# Substitutions in a minibinder against Ta0236

The target is protein Ta0236 from Thermoplasma acidophilum.

Target sequence: MHDLIMSMAEVDISLDIGTKAVRLARAAASSYLRNEKLPDPPADPIFQEKHGVFTTINTYPGNTLRGCIGFPEPYYPLGEGIIRSSIYAATEDPRFEPMKIDEISHVTFEVSILTQPVEITVNPEDRPKAVHIGRDGLIAVYNGASGLLLPQVATEYRMNPEEFLEALCEKAGLWEGCWKYKKVKISKFQATVFGEKDPEGVVEKR

Starting binder: SLEELYRQLIELYRRLQADPPPAERQRIIREFTRIYARFKRLLRELVRTGRYDPRRAGWLGAPSIAFVLDSERNTYIPVFI

Backbone model:
Amino acid sequence: MHDLIMSMAEVDISLDIGTKAVRLARAAASSYLRNEKLPDPPADPIFQEKHGVFTTINTYPGNTLRGCIGFPEPYYPLGEGIIRSSIYAATEDPRFEPMKIDEISHVTFEVSILTQPVEITVNPEDRPKAVHIGRDGLIAVYNGASGLLLPQVATEYRMNPEEFLEALCEKAGLWEGCWKYKKVKISKFQATVFGEKDPEGVVEKR
Amino acid sequence: SLEELYRQLIELYRRLQADPPPAERQRIIREFTRIYARFKRLLRELVRTGRYDPRRAGWLGAPSIAFVLDSERNTYIPVFI
Repeated sequence: MHDLIMSMAEVDISLDIGTKAVRLARAAASSYLRNEKLPDPPADPIFQEKHGVFTTINTYPGNTLRGCIGFPEPYYPLGEGIIRSSIYAATEDPRFEPMKIDEISHVTFEVSILTQPVEITVNPEDRPKAVHIGRDGLIAVYNGASGLLLPQVATEYRMNPEEFLEALCEKAGLWEGCWKYKKVKISKFQATVFGEKDPEGVVEKR
Repeated sequence: SLEELYRQLIELYRRLQADPPPAERQRIIREFTRIYARFKRLLRELVRTGRYDPRRAGWLGAPSIAFVLDSERNTYIPVFI
């Protein structure tokens, strides 16, 4: 109803858009590995809008992490961000060997589209109350240092809001309790996640 | 050690950010590439043996940042993992 309520909420991204996003991610990685021309982003306006984005690649079956790279700040148009993050997730993640083309049919692609971060402006002691576990991702910035945690990190590790804020401080390379200091900027965002159920299969909203 | 290799990479990255002369830039890129190859090899071994959980970015205090060679700009750029 009020713009304030909706402006703090997640971006309502349709399954049609999410499917196009995931198909773009797969096409980008596949084309790159084949040394072919990269795909063009879909024409839909959202792909020209600047969004933070992560591409995650998991093994199939087994569903283990195979690569994950992203751009948390809305620096690129979404289409370009998906293409870049997908290629990097497939080939530049230092935790894993670069993917080979014969592997592409044995992985699933997932795209996380981030909302623009909104600063949490309450007094530091109230910051935990502004964090919604399972919905919110967090960013911390202080004196050039920064860190980001995606929303699913808190649920995967069963964190409460204070624990999530502490993990954020660690991720940013800051000190324990950094979130209690007003000069540490804390922002929250939401991620809308779409992923393949199986390789090249139906795309689901997660 | 993984931590020491990472510290060397960060130092080389800082030198690249200082926009050095072309010859020095090339020397830094070569050194960065060499050290990053060793870092990746060690990190991958730790992942394969279960000594490092790849889902926990920052597990050893390492940043949640990887590096990609940008040939057009002749530099390494940081990306999030």

Every structure and effect on binding described here is computed rather than measured.

## Arginine 44 to asparagine

What happens when asparagine replaces Arg44 in the binder's second helix?

Predicted affinity decreases sharply, so the starting design remains the incumbent. Arg44 forms a salt bridge with target Glu97 and hydrogen-bonds to the target backbone at Pro94 and Phe96. Short, neutral asparagine probably cannot supply this anchor, and the binder docks differently.

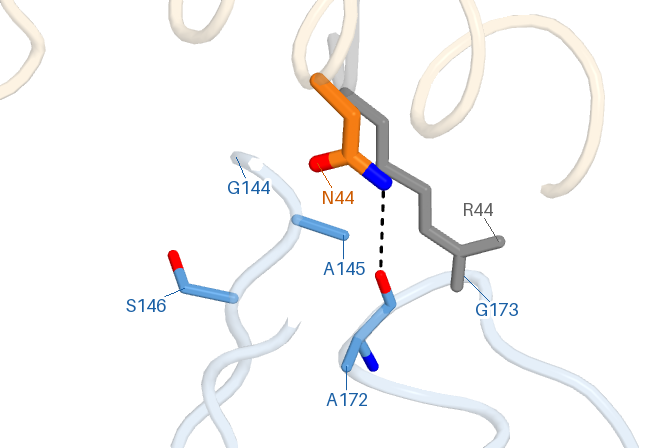
Arginine 44 to asparagine near target Ala145 and Ala172, with the old binder overlaid on the new pose (old side chain gray, new orange, target residues blue). Throughout, dashed lines are the polar contacts of just the one model drawn; the text goes by what most predictions agree on, which may be fewer bonds.

## Tyrosine 36 to leucine

What does leucine do in place of Tyr36, on the same helix?

Predicted affinity holds about level, and the incumbent stays. Leucine gives up tyrosine's contact with target Pro94, which therefore seems dispensable.

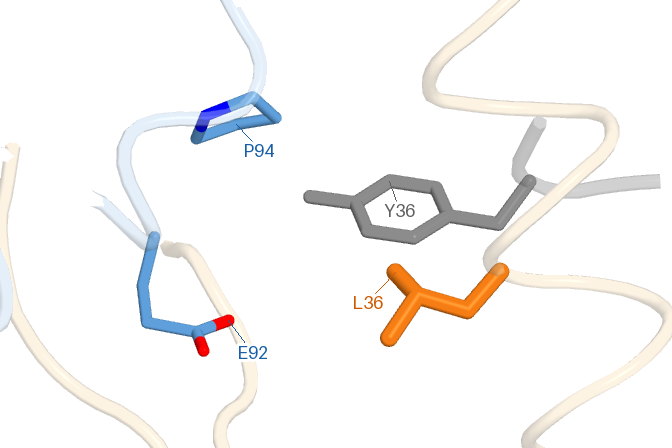
Tyrosine 36 to leucine, with target Glu92 and Pro94.

## Tyrosine 36 to methionine, arginine 48 to tyrosine, phenylalanine 80 to methionine

How do two second-helix substitutions combine with one in the second strand?

Predicted affinity decreases, and the mutant is dropped. Met36 loses target Pro94, position 48 still has no stable partner, and the binder shifts. Met80 retains phenylalanine's contacts with target Phe54, Pro72 and Gly70. No single substitution can be blamed.

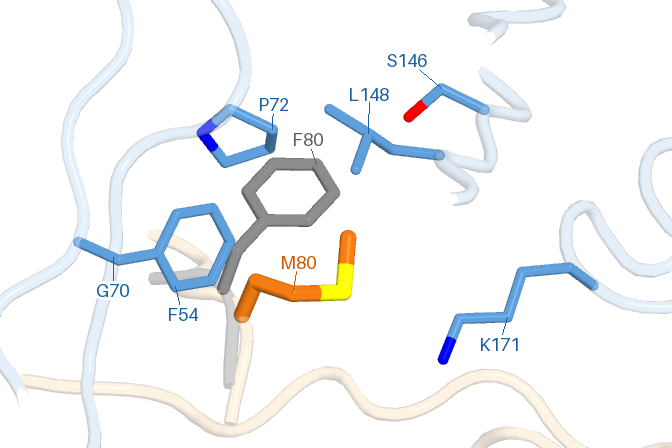
Phenylalanine 80 to methionine, with target Phe54, Gly70 and Pro72.

## Leucine 43 to aspartate, arginine 55 to isoleucine, glycine 58 to lysine

What if charges change in the second helix and the following loop?

The mutant is discarded after a large decrease in predicted affinity. It cannot be placed reliably, so its contacts are unknown. Plausibly, charged aspartate cannot reproduce Leu43's packing against target Pro94 and Arg95, nor isoleucine Arg55's salt bridge to target Glu156.

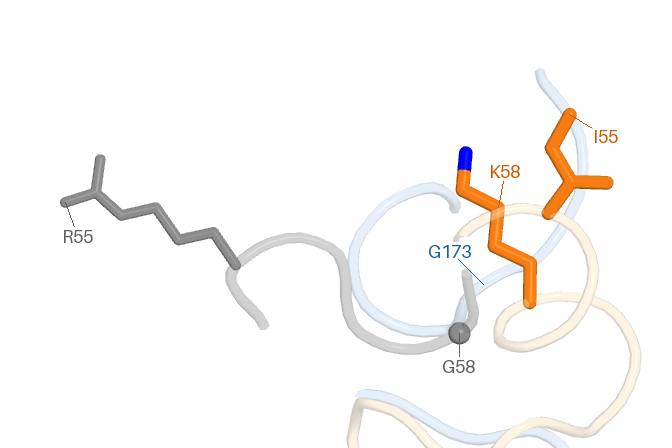
Arginine 55 to isoleucine and glycine 58 to lysine, old binder overlaid, with target Gly173.

## Aspartate 19 to asparagine, alanine 57 to serine, serine 64 to asparagine

What comes of these three polar loop substitutions?

Predicted affinity barely moves, and none is kept. Ser57 hydrogen-bonds to the target backbone at Glu170, and Asn64 at Ser146, Lys171 and Ala172, while Asn19 makes no lasting contact. The new bonds may only repay the cost of displacing water.

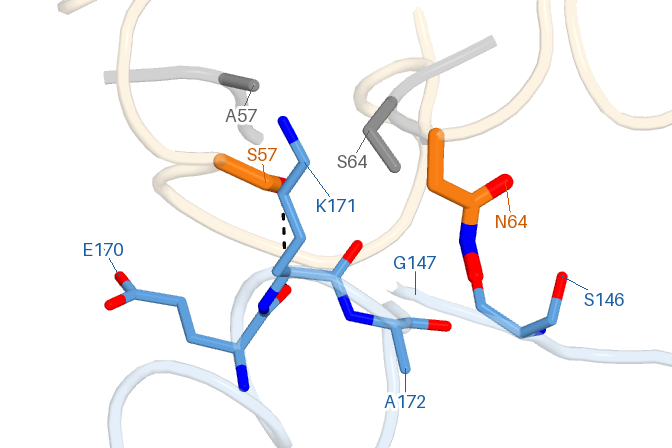
Serine 64 to asparagine and alanine 57 to serine, with target Ser146, Glu170 and Lys171.

## Valine 68 to phenylalanine

How does an aromatic ring fare at position 68 in the first strand?

Predicted affinity decreases, so valine stays. Val68 rests against target Tyr88 and Glu92, whereas phenylalanine keeps only Tyr88, and binder Arg55 loses its salt bridge. The ring may be too bulky for this spot on the target helix.

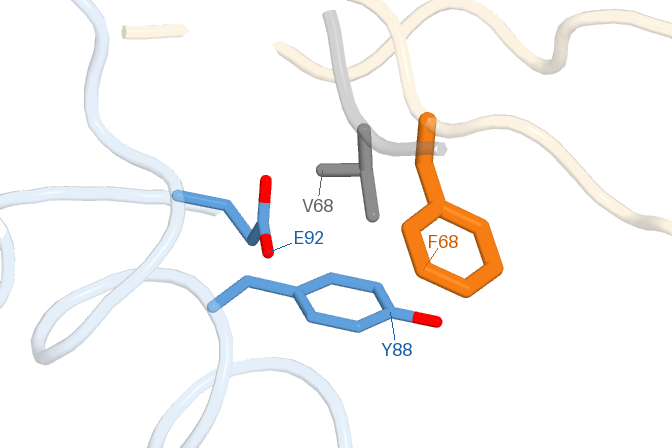
Valine 68 to phenylalanine, with target Tyr88 and Glu92.

## Leucine 60 to alanine

What follows from trimming loop residue Leu60 to alanine?

Predicted affinity increases, making this mutant the incumbent. Neither side chain touches the target consistently, so the contacts do not explain the gain.

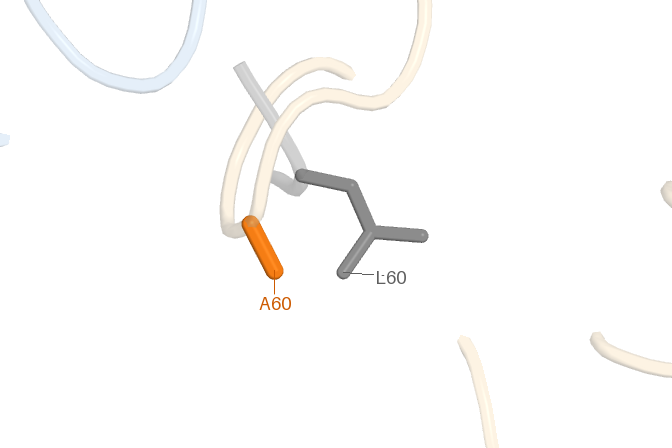
Leucine 60 to alanine, old binder overlaid, with no target residue close enough to draw.

## Glycine 58 to tyrosine

What if loop residue Gly58 acquires tyrosine's large side chain?

Predicted affinity is essentially unchanged, and glycine stays. Glycine only grazes target Glu170, while tyrosine lies against target Glu170 and Lys171 and hydrogen-bonds to the backbone there. Losses elsewhere, including binder Arg56's contact with target Tyr157, may cancel this.

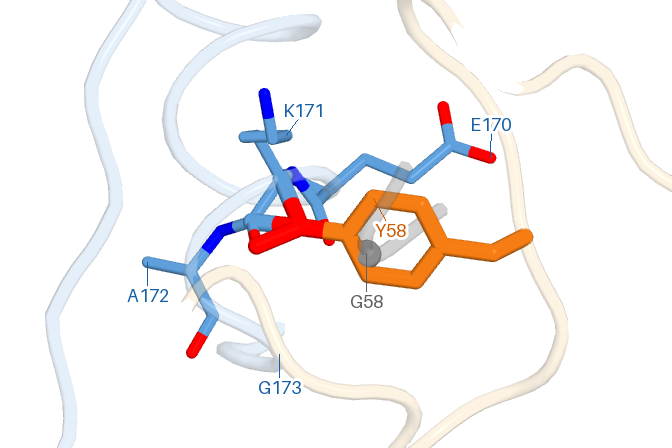
Glycine 58 to tyrosine, old binder overlaid, with target Glu170, Lys171 and Ala172.

## Proline 54 to tryptophan, alanine 57 to tyrosine, isoleucine 81 to phenylalanine

How do two aromatic substitutions in the loop and one at the C-terminus fare?

Together they decrease predicted affinity and are dropped. Pro54's backbone hydrogen bond to target Arg95 disappears as Trp54 settles near target Leu149. Tyr57 lacks a stable contact, and Phe81 loses target Ile69. Loop rearrangement may contribute.

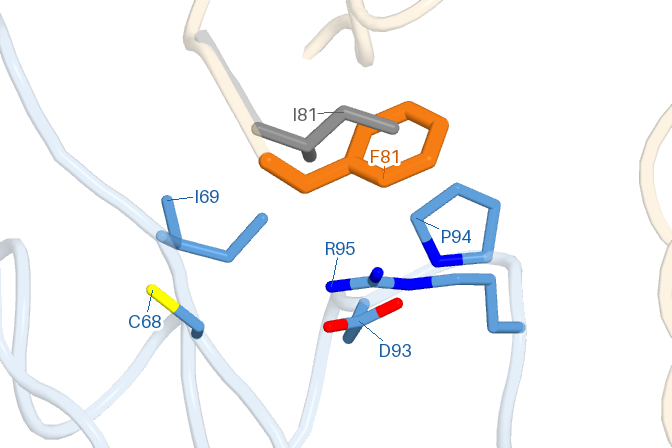
Isoleucine 81 to phenylalanine, with target Ile69, Pro94 and Arg95.

## Serine 64 to asparagine

What does asparagine at loop position 64 do alone?

Predicted affinity decreases, and serine stays. Ser64 already hydrogen-bonds to the target backbone at Ser146 and Lys171. Asparagine adds a bond to target Ala172, but binder Arg44 and Tyr52 lose their packing against target Arg95. Since the earlier mutant containing it was neutral, its effect may depend on context.

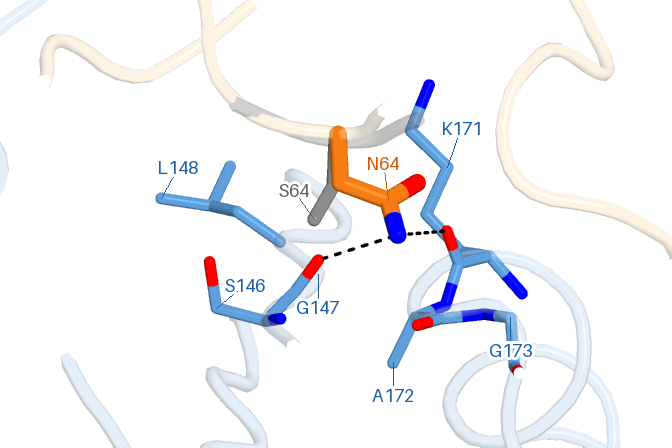
Serine 64 to asparagine, with target Ser146, Lys171 and Ala172.

## Leucine 43 to alanine, alanine 57 to proline, isoleucine 81 to phenylalanine

What happens with a smaller helix residue, a loop proline and a terminal ring?

Predicted affinity decreases steeply, leaving the incumbent in place. Ala43 scarcely reaches target Pro94 and Arg95, and Phe81 again loses target Ile69, although Pro57 finds target Leu149, Val153 and Tyr157. Losing leucine's packing is a plausible cause, but is not tested alone.

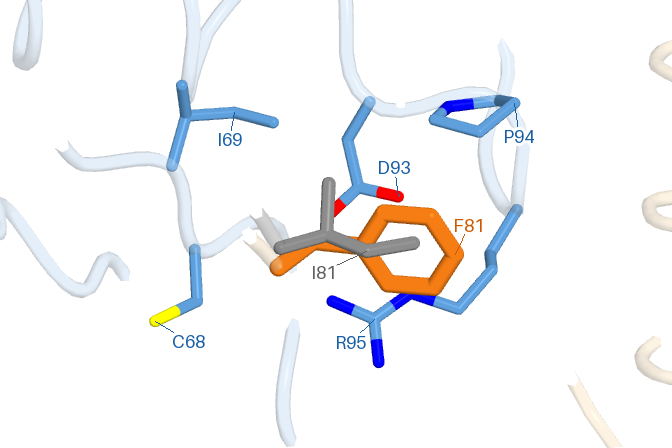
Isoleucine 81 to phenylalanine, with target Ile69, Pro94 and Arg95.

## Alanine 57 to tyrosine

How does tyrosine at loop position 57 behave by itself?

Predicted affinity stays about the same, and alanine is retained. Where alanine touches target Lys171, tyrosine covers target Leu149, Val153, Tyr157, Met159 and Ala167. Binder Arg56 loses target Tyr157, possibly offsetting this hydrophobic packing.

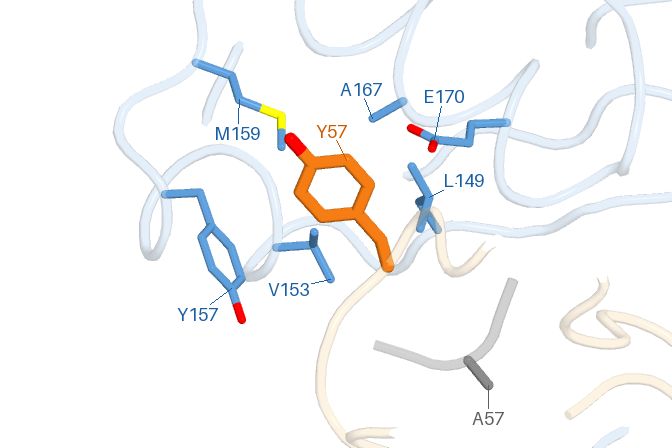
Alanine 57 to tyrosine, old binder overlaid, with target Leu149, Val153 and Tyr157.

## Isoleucine 81 to methionine

What if the binder ends in methionine?

A slight increase in predicted affinity makes this the incumbent. Met81 keeps target Pro94 and Arg95 but loses target Ile69 and a backbone hydrogen bond to target Lys171. Its flexible, unbranched chain may fit more easily, though the contacts show no clear cause.

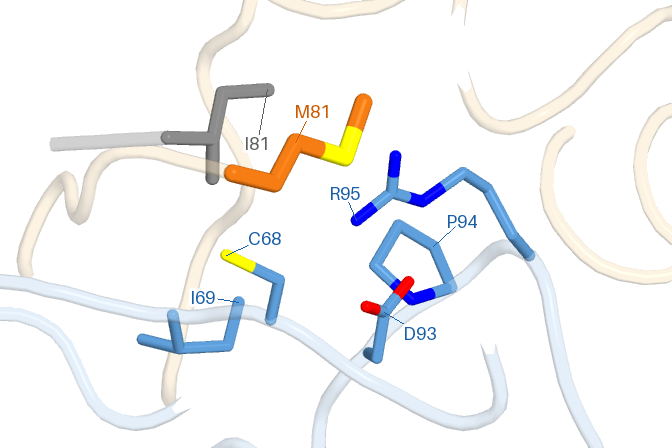
Isoleucine 81 to methionine, with target Ile69, Pro94 and Arg95.

## Threonine 49 to serine, proline 63 to tyrosine, phenylalanine 80 to tyrosine

What results from serine in the second helix and tyrosines in the loop and second strand?

There is little change in predicted affinity, and the incumbent stands. Tyr80 preserves phenylalanine's contacts and adds a hydrogen bond to target Ser146. Tyr63 pairs its backbone with target Lys171, while position 49 remains unengaged.

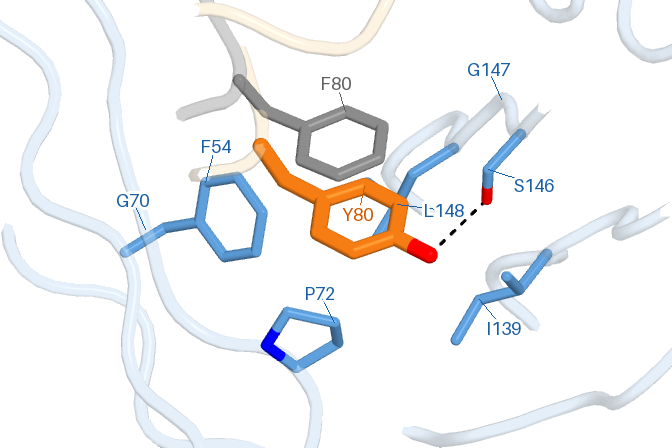
Phenylalanine 80 to tyrosine, with target Phe54, Pro72 and Ser146.

## Proline 63 to glutamate

Does a negative charge at loop position 63 matter?

Predicted affinity is about level, so proline stays. Proline only brushes target Lys171 and glutamate finds no lasting partner, suggesting a peripheral position.

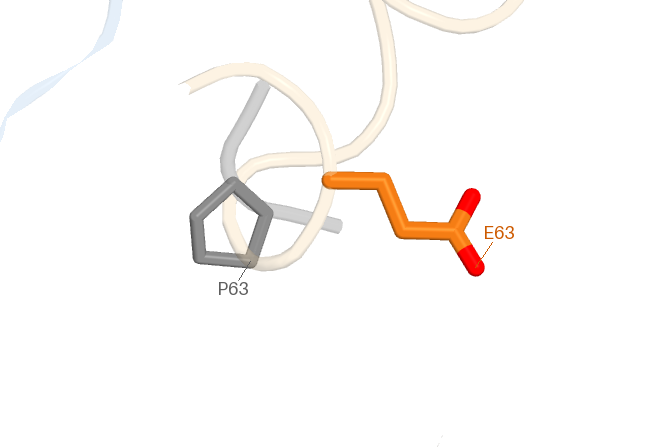
Proline 63 to glutamate, old binder overlaid, with no target residue close enough to draw.

## Proline 54 to leucine, glycine 61 to asparagine, phenylalanine 80 to histidine

How do two loop substitutions fare alongside histidine in the second strand?

They leave predicted affinity much as it was and are not kept. Leu54 loses the backbone bond to target Arg95 but touches target Leu65 and Phe96, while Asn61 has no stable contact. His80 loses target Leu148 yet holds target Phe54, Pro72 and Gly70, so another ring seems tolerable.

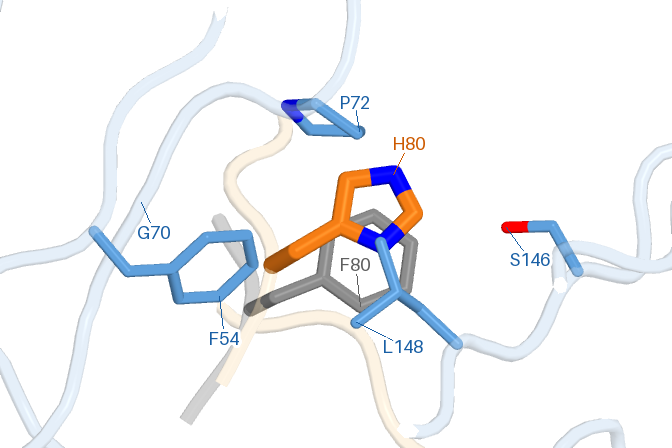
Phenylalanine 80 to histidine, with target Phe54, Gly70 and Pro72.

## Tryptophan 59 to arginine, alanine 62 to arginine, serine 64 to alanine

What do two arginines and an alanine do in the loop?

Predicted affinity increases slightly, and all three are kept. Trp59 lies against target Tyr157, Met159 and Ala167, whereas Arg59 keeps only Tyr157 and adds a hydrogen bond to it. Arg62 has no regular partner, and position 64 still just skims target Lys171. Binder Phe39 gains contact with target Pro94, and binder Pro54 with target Arg95. The credit cannot be assigned to one substitution.

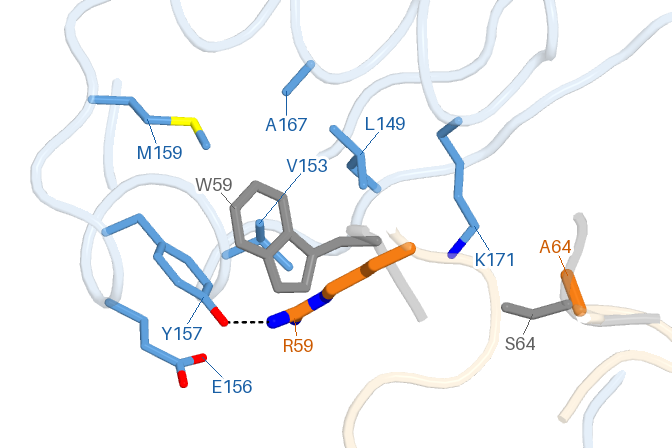
Tryptophan 59 to arginine and serine 64 to alanine, with target Tyr157, Met159 and Lys171.

## What does this target want from a binder?

The best design carries leucine 60 to alanine, isoleucine 81 to methionine, tryptophan 59 to arginine, alanine 62 to arginine and serine 64 to alanine. Its predicted affinity is far above the starting design's, and its interface is modelled with confidence.

Final binder: SLEELYRQLIELYRRLQADPPPAERQRIIREFTRIYARFKRLLRELVRTGRYDPRRAGRAGRPAIAFVLDSERNTYIPVFM

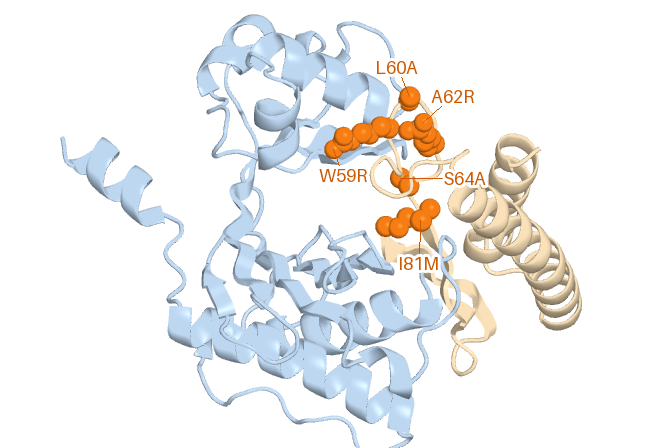
The final complex, with the target pale blue, the binder pale orange and substituted side chains as orange spheres.

The predictions favor a binder that surrounds the target loop from Pro94 to Glu97. Binder Arg44 supplies reach, positive charge and hydrogen bonds, while Phe39, Leu43, Pro54, Ala66 and Met81 supply nonpolar packing. On the binder's strands, they favor compact Val68 against target Tyr88 and Glu92, and a ring at position 80 against target Phe54 and Pro72, with its backbone paired to target Gly70.

In the binder's loop, they favor alanine over leucine at 60 and, slightly, Arg59, Arg62 and Ala64 as a set. Extra contacts from loop tyrosines bring no clear predicted gain. The predictions argue against replacing Arg44 with a short neutral residue, adding bulk at 68 or introducing Asn64 alone. They also disfavor a small or charged residue at 43, although that evidence comes only from combined substitutions.